# Shaping a nanobody around a helical valine

A valine on a helix, flanked by other small and medium hydrophobic side chains, sat at the heart of this binding site. It belonged to the target, a bacterial protein of the nuclear transport factor 2 family, and the binder was a 113-residue nanobody. All structures and binding effects described here were computed, and none was measured.

Target sequence: MSVAAGNQNRAIAVVVRELIASYLDREGFDAVAKPYHPRISDSLDHTFAPDVAGLPGVHLDVSSRLTHRLAVDLDGARRAGAINGAEVSAFVQYRSNKDISESFVILGLDHFTRLVRGDHLRPPP

Starting nanobody: EVQLVESGGGVVQPGGSLRLSCVASRILGDDSVIAWYRQTPGNQRDWLATIIGDSITFYADSVKGRFTVSRDNAKNTVYLQMNSLRPEDTALYYCRDLMVNYWGQGTLVTVSS

Numbering runs sequentially along each chain, without an antibody scheme. That valine was the target's Val15, surrounded in the starting model by nanobody Val33 from CDR1 and Thr50, Ile52 and Phe58 from CDR2. In CDR3, Leu98 and Met99 rested against target Val14. Each candidate made replacements in the incumbent, the best nanobody so far, and was compared with it.

## 1. p.Asp30Gly

With p.Asp30Gly in CDR1, the first candidate underperformed in silico. Asp30 had made a backbone hydrogen bond to target Gln8, whereas the glycine version could not be placed reliably on the target. Glycine keeps the backbone atoms but allows them more freedom, so a looser loop may have been the cost. The starting design remained the incumbent.

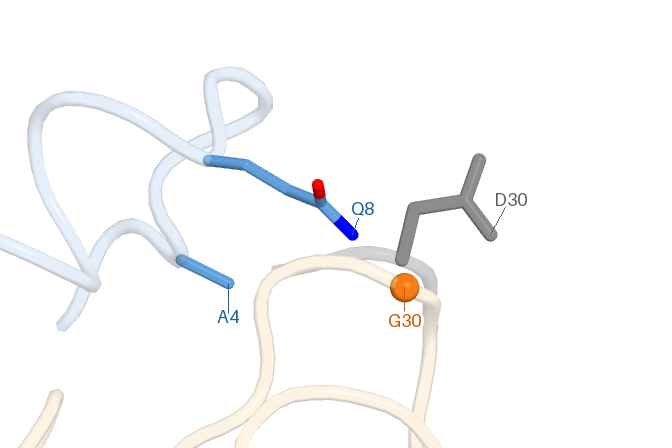
The p.Asp30Gly replacement near target Ala4 and Gln8, with the old side chain in gray, the new in orange and target residues in blue. These views use one predicted model apiece and draw its polar contacts as dashes; only those that persist from model to model count as bonds in the text.

## 2. p.Thr50Tyr/p.Ile52Val

The CDR2 pair p.Thr50Tyr/p.Ile52Val came out far ahead in the prediction. Thr50 had reached only target Val15, while tyrosine extended to Leu19 as well. The smaller Val52 lay against target Gln8 and Ile12, where isoleucine had met Ala11, Ile12 and Val15. A broad ring plausibly covered this hydrophobic stretch better than threonine, although this comparison could not divide the credit. Both replacements were carried forward.

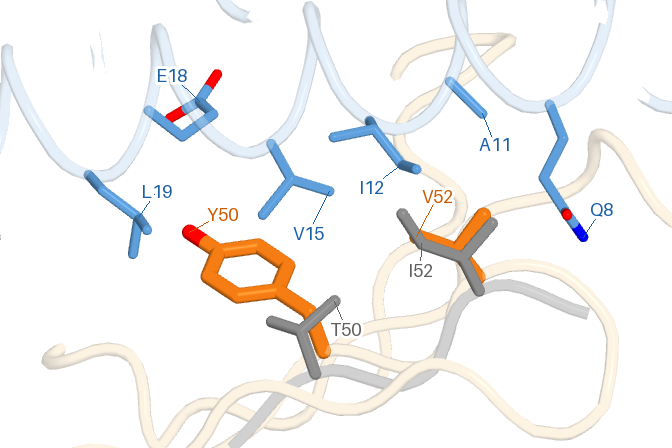
The p.Thr50Tyr/p.Ile52Val pair with target Gln8, Ala11, Ile12, Val15, Glu18 and Leu19.

## 3. p.Tyr50Phe/p.Leu98Pro

Combining p.Tyr50Phe in CDR2 with p.Leu98Pro in CDR3 proved far inferior by the score. Tyr50 had covered target Val15 and Leu19, and Leu98 had touched Val14, but now no dependable binding arrangement emerged. Phenylalanine removes only a hydroxyl, while proline shortens the side chain and constrains the backbone. That made proline the likelier suspect, without proving it. The incumbent stayed.

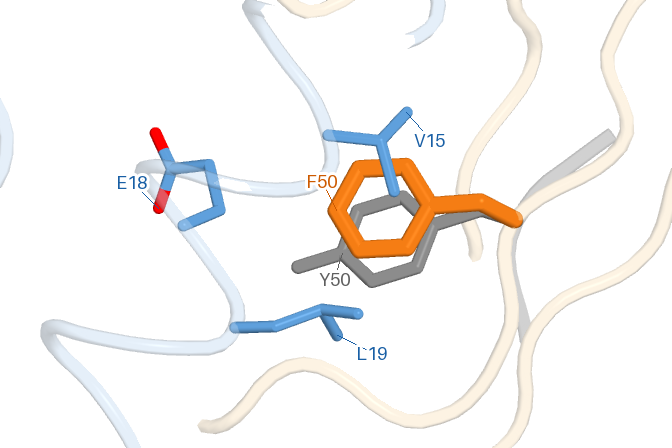
The p.Tyr50Phe replacement beside target Val15, Glu18 and Leu19.

## 4. p.Asp31Glu/p.Gly53Asn

The candidate carrying p.Asp31Glu/p.Gly53Asn came out behind in the prediction. In CDR1, Glu31 kept aspartate's contact with target Asn7 and added a salt bridge to Arg10. In CDR2, Asn53 only grazed target Gln8, as glycine had. Meanwhile, the nanobody's Asp30 lost its backbone hydrogen bond to Gln8, which may have outweighed an exposed ion pair. Neither replacement was kept.

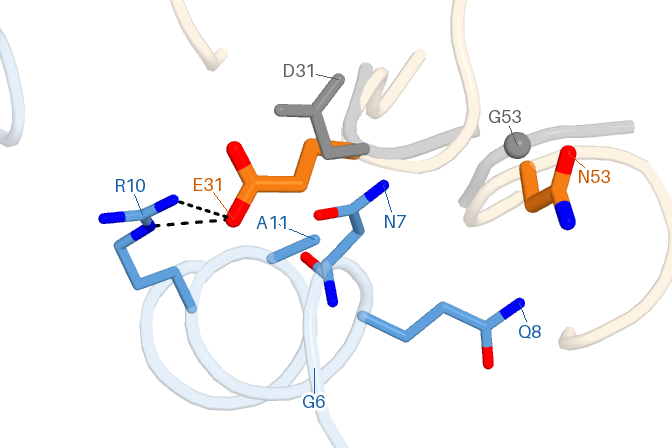
The p.Asp31Glu/p.Gly53Asn pair with target Asn7, Gln8, Arg10 and Ala11.

## 5. p.Arg96His/p.Met99Asp

Two CDR3 replacements, p.Arg96His/p.Met99Asp, together underperformed in silico. Arg96 had formed a salt bridge with target Glu18, and Met99 had nestled against Ala11, Val14 and Tyr36. Neither new residue held a lasting contact, and the nanobody's Leu98 also left Val14. Histidine is shorter than arginine and usually neutral, while aspartate suits a greasy surface poorly. Extra CDR2 contacts with target Ile12, Val16 and Tyr94 apparently did not compensate, and the incumbent stood.

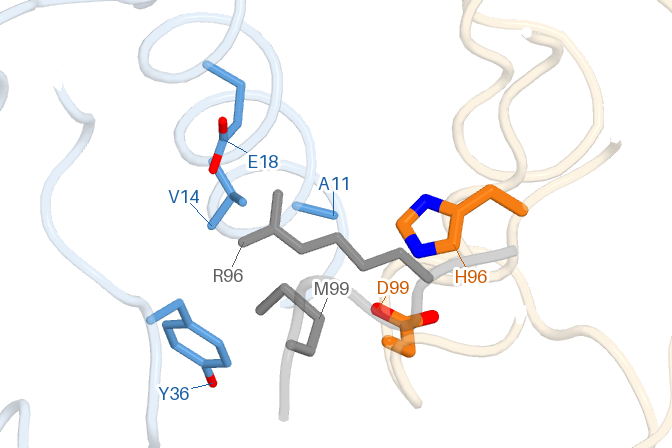
The p.Arg96His/p.Met99Asp pair with target Ala11, Val14, Glu18 and Tyr36.

## 6. p.Tyr50Thr

On its own, the reversion p.Tyr50Thr fell far behind in the prediction. The ring's coverage of target Val15 and Leu19 gave way to an uncertain placement of the nanobody. Since Val52 was still present, it evidently could not deliver the second candidate's gain alone. Tyr50 was retained.

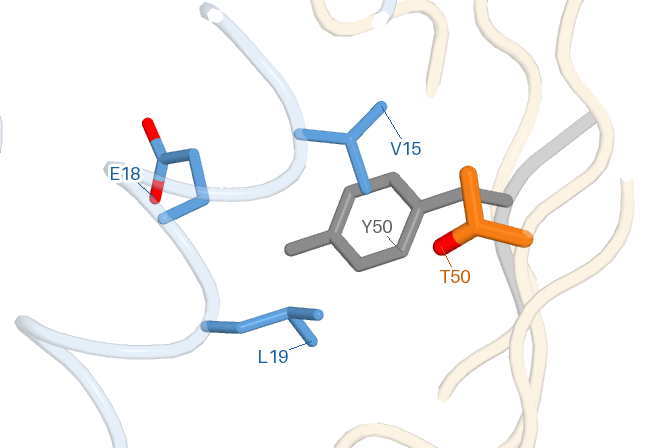
The p.Tyr50Thr replacement facing target Val15, Glu18 and Leu19.

## 7. p.Tyr50Thr/p.Leu98Phe

Pairing p.Tyr50Thr with p.Leu98Phe was far inferior by the score. Tyr50 and Leu98 had spanned target Val14, Val15 and Leu19, and without them the model settled on no trustworthy complex. Threonine had already done this alone, so the result showed only that a ring in CDR3 did not rescue it. The incumbent was unchanged.

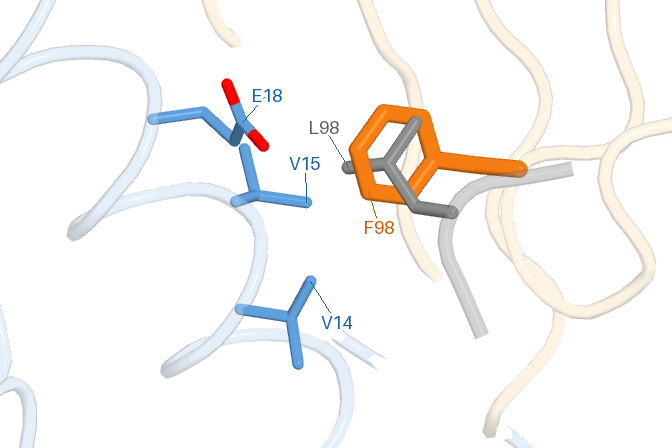
The p.Leu98Phe replacement near target Val14, Val15 and Glu18.

## 8. p.Val33Ala

The single CDR1 replacement p.Val33Ala outperformed the incumbent in silico. Valine had pressed against target Ala11 and Val15, which alanine merely brushed, but the nanobody's Val52 now reached Ala11. Removing a branched side chain may have let the neighboring CDR2 settle more comfortably against the helix. Ala33 joined the incumbent.

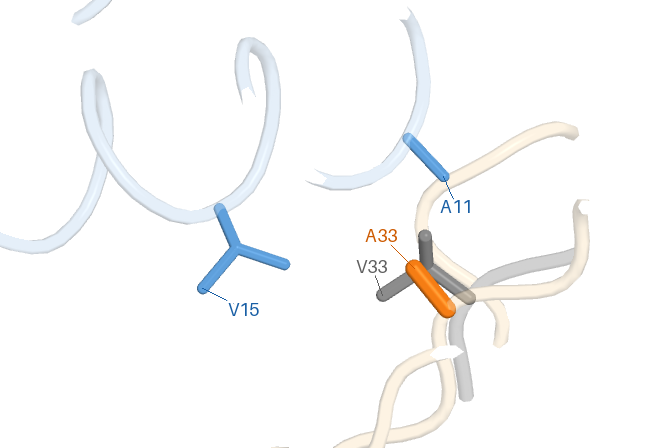
The p.Val33Ala replacement opposite target Ala11 and Val15.

## 9. p.Ala33Ile/p.Leu98Glu

Next, p.Ala33Ile/p.Leu98Glu came out behind in the prediction. Ile33 made fuller contact than alanine, meeting target Ala11, Val14 and Val15, but Glu98 gave up leucine's hold on Val14. The nanobody gained a Lys64 salt bridge to target Asp99 and a Phe58 contact with Val16. It lost the Trp47 hydrogen bond to target Ser22, the Arg96 bridge to Glu18 and the Met99 contact with Ala11. Crowding at position 33 or an acid near target Glu18 could have shifted the fit. Both replacements were dropped.

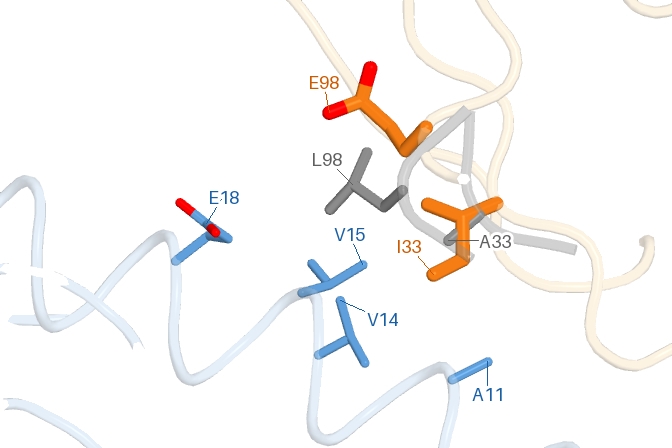
The p.Ala33Ile/p.Leu98Glu pair with target Ala11, Val14, Val15 and Glu18.

## 10. p.Ile56Leu/p.Phe58Trp

In CDR2, p.Ile56Leu/p.Phe58Trp was superior by the score. Ile56 had only skimmed target Gln8 and Ile12, whereas leucine sat firmly against Ile12. Trp58 preserved phenylalanine's contacts with target Val15 and Leu19 and added a hydrogen bond to Tyr94, something an indole NH can offer and a phenyl ring cannot. Either replacement might have helped, and both entered the incumbent.

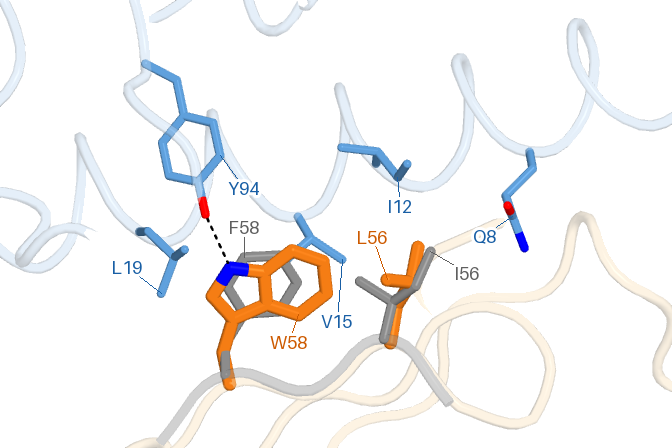
The p.Ile56Leu/p.Phe58Trp pair with target Gln8, Ile12, Val15, Leu19 and Tyr94.

## 11. p.Tyr50Phe/p.Leu56Ile

The combination p.Tyr50Phe/p.Leu56Ile finished about level in the prediction. Phe50 met target Val15, Glu18 and Leu19, just as tyrosine had. Ile56 touched target Gln8 in place of Ile12, which the nanobody's Trp58 picked up, while Val52 lost Val15. The ring at position 50 thus seemed more important than its hydroxyl, strengthening the suspicion against proline in the third candidate. The incumbent was kept.

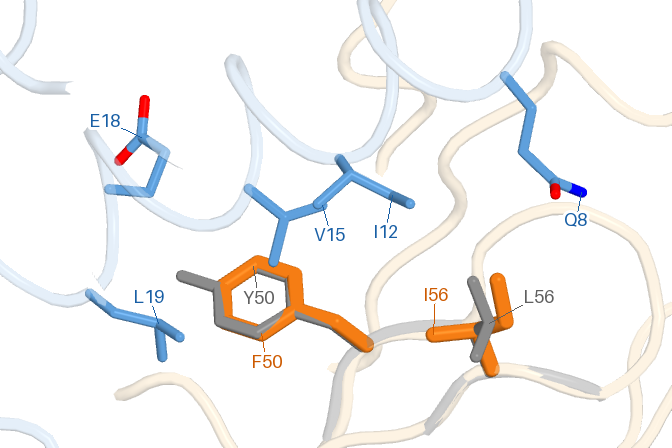
The p.Tyr50Phe/p.Leu56Ile pair with target Gln8, Ile12, Val15, Glu18 and Leu19.

## 12. p.Asp30Thr

In CDR1, p.Asp30Thr roughly matched the incumbent in silico. Threonine preserved the backbone hydrogen bond to target Gln8. Taken with the glycine result, this suggested that the position needed some restraint on its backbone more than a negative charge. Asp30 stayed.

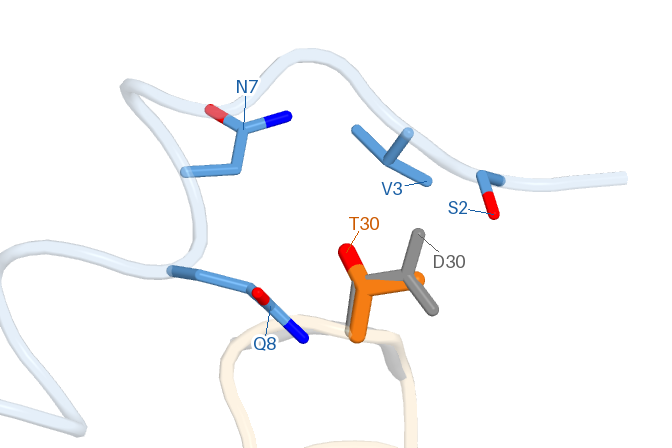
The p.Asp30Thr replacement near target Ser2, Val3, Asn7 and Gln8.

## 13. p.Tyr50Thr

Applied to the updated incumbent, p.Tyr50Thr was inferior by the score. Threonine held target Val15 but could not reach Glu18 or Leu19. The nanobody also lost Trp47's hydrogen bond to target Ser22 and Val52's contact with Ile12. The penalty was milder than before, perhaps because the intervening replacements supported the complex, but Tyr50 again kept its place.

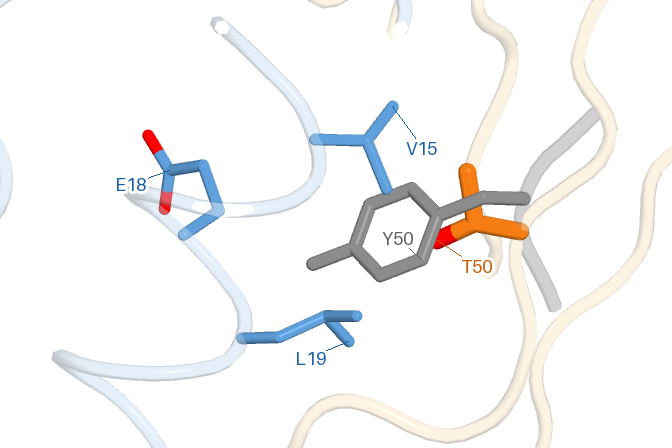
The p.Tyr50Thr replacement with target Val15, Glu18 and Leu19.

## 14. p.Ser32Ala

The CDR1 replacement p.Ser32Ala left the prediction about the same. Serine and alanine both made only glancing contact with target Ala11, so the hydroxyl probably contributed little. The nanobody's Val52 lost contact with target Val15 at no evident cost. Ser32 remained.

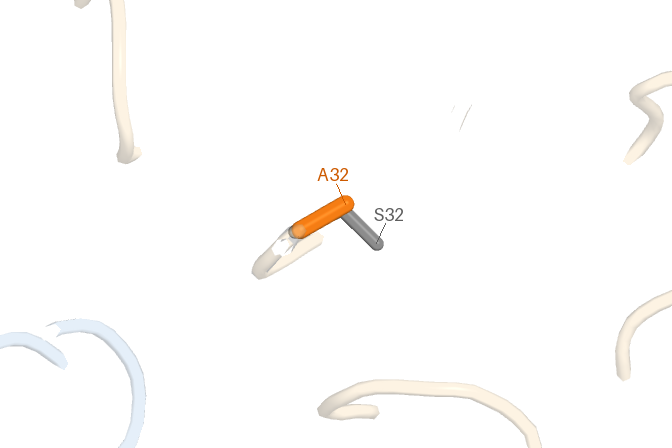
The p.Ser32Ala replacement, with no target residue close enough to be drawn.

## 15. p.Val52Tyr

With p.Val52Tyr in CDR2, the candidate underperformed by a wide margin in silico. Valine had fitted among target Gln8, Ala11, Ile12 and Val15. Tyrosine kept Ala11 and Ile12 and hydrogen-bonded to Asn9, but abandoned Gln8 and Val15. The nanobody's Asp31 gained a hydrogen bond to the target's Ala11 backbone and Trp58 reached Ile12, while Asp30 lost its bond to Gln8 and Leu56 left Ile12. The ring was probably too large, forcing its neighbors to rearrange. Val52 was retained.

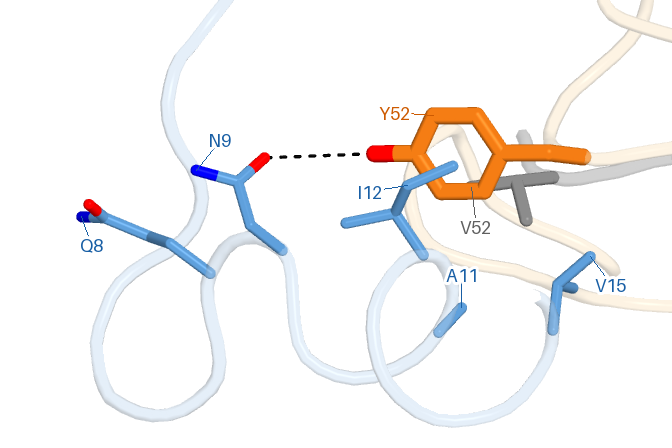
The p.Val52Tyr replacement among target Gln8, Asn9, Ala11, Ile12 and Val15.

## 16. p.Val52Ile/p.Arg96Pro

The pair p.Val52Ile/p.Arg96Pro came out behind in the prediction. Ile52 touched the same target residues as valine, whereas Pro96 lost arginine's salt bridge to target Glu18 and found no stable partner. The missing bridge, or proline's constraint on CDR3, offered the likelier explanation, though neither replacement was tried alone. The incumbent held.

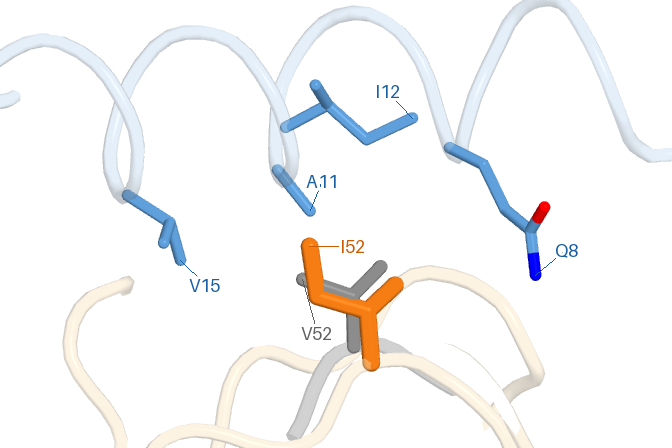
The p.Val52Ile replacement among target Gln8, Ala11, Ile12 and Val15.

## What the target wants from a binder

The best design overall was the tenth candidate, carrying p.Val33Ala/p.Thr50Tyr/p.Ile52Val/p.Ile56Leu/p.Phe58Trp. It was far superior to the start by the score, and its interface was modelled with confidence.

Final nanobody: EVQLVESGGGVVQPGGSLRLSCVASRILGDDSAIAWYRQTPGNQRDWLAYIVGDSLTWYADSVKGRFTVSRDNAKNTVYLQMNSLRPEDTALYYCRDLMVNYWGQGTLVTVSS

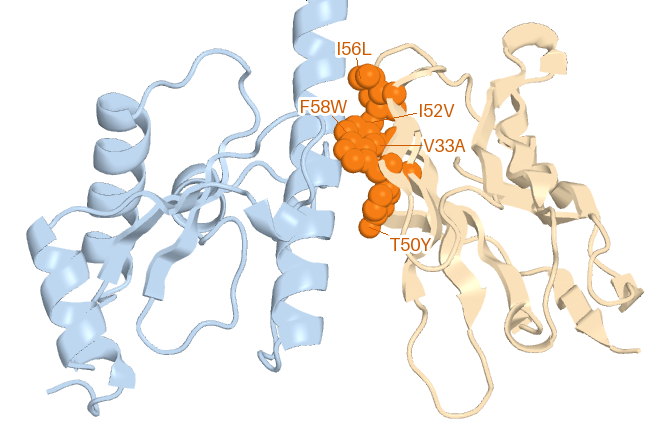
The whole final complex, with the target in pale blue, the binder in pale orange and side chains that differ from the start as orange spheres.

The predictions favored hydrophobic coverage of the target helix, led by CDR2. That meant an aromatic ring at nanobody position 50 over target Val15 and Leu19, a compact aliphatic residue at 52 near Ala11 and Ile12, and a small alanine at 33. Trp58, hydrogen-bonded to target Tyr94, was favored together with Leu56, although position 56 appeared to tolerate isoleucine. In CDR3, the preferred designs kept hydrophobic Leu98 and Met99 against target Val14.

Around this core, the favored models retained polar links from nanobody Asp30 to target Gln8, Arg96 to Glu18 and framework Trp47 to Ser22. The nanobody's Asp61 remained near the like-charged target Asp99, a possible repulsion that was never tested directly.

The predictions argued against glycine at nanobody position 30, threonine at 50 and tyrosine at 52. They also disfavored acids and prolines in CDR3, though these always arrived with other replacements. New hydrogen bonds and salt bridges did not pay off in the models when established contacts were lost along the way.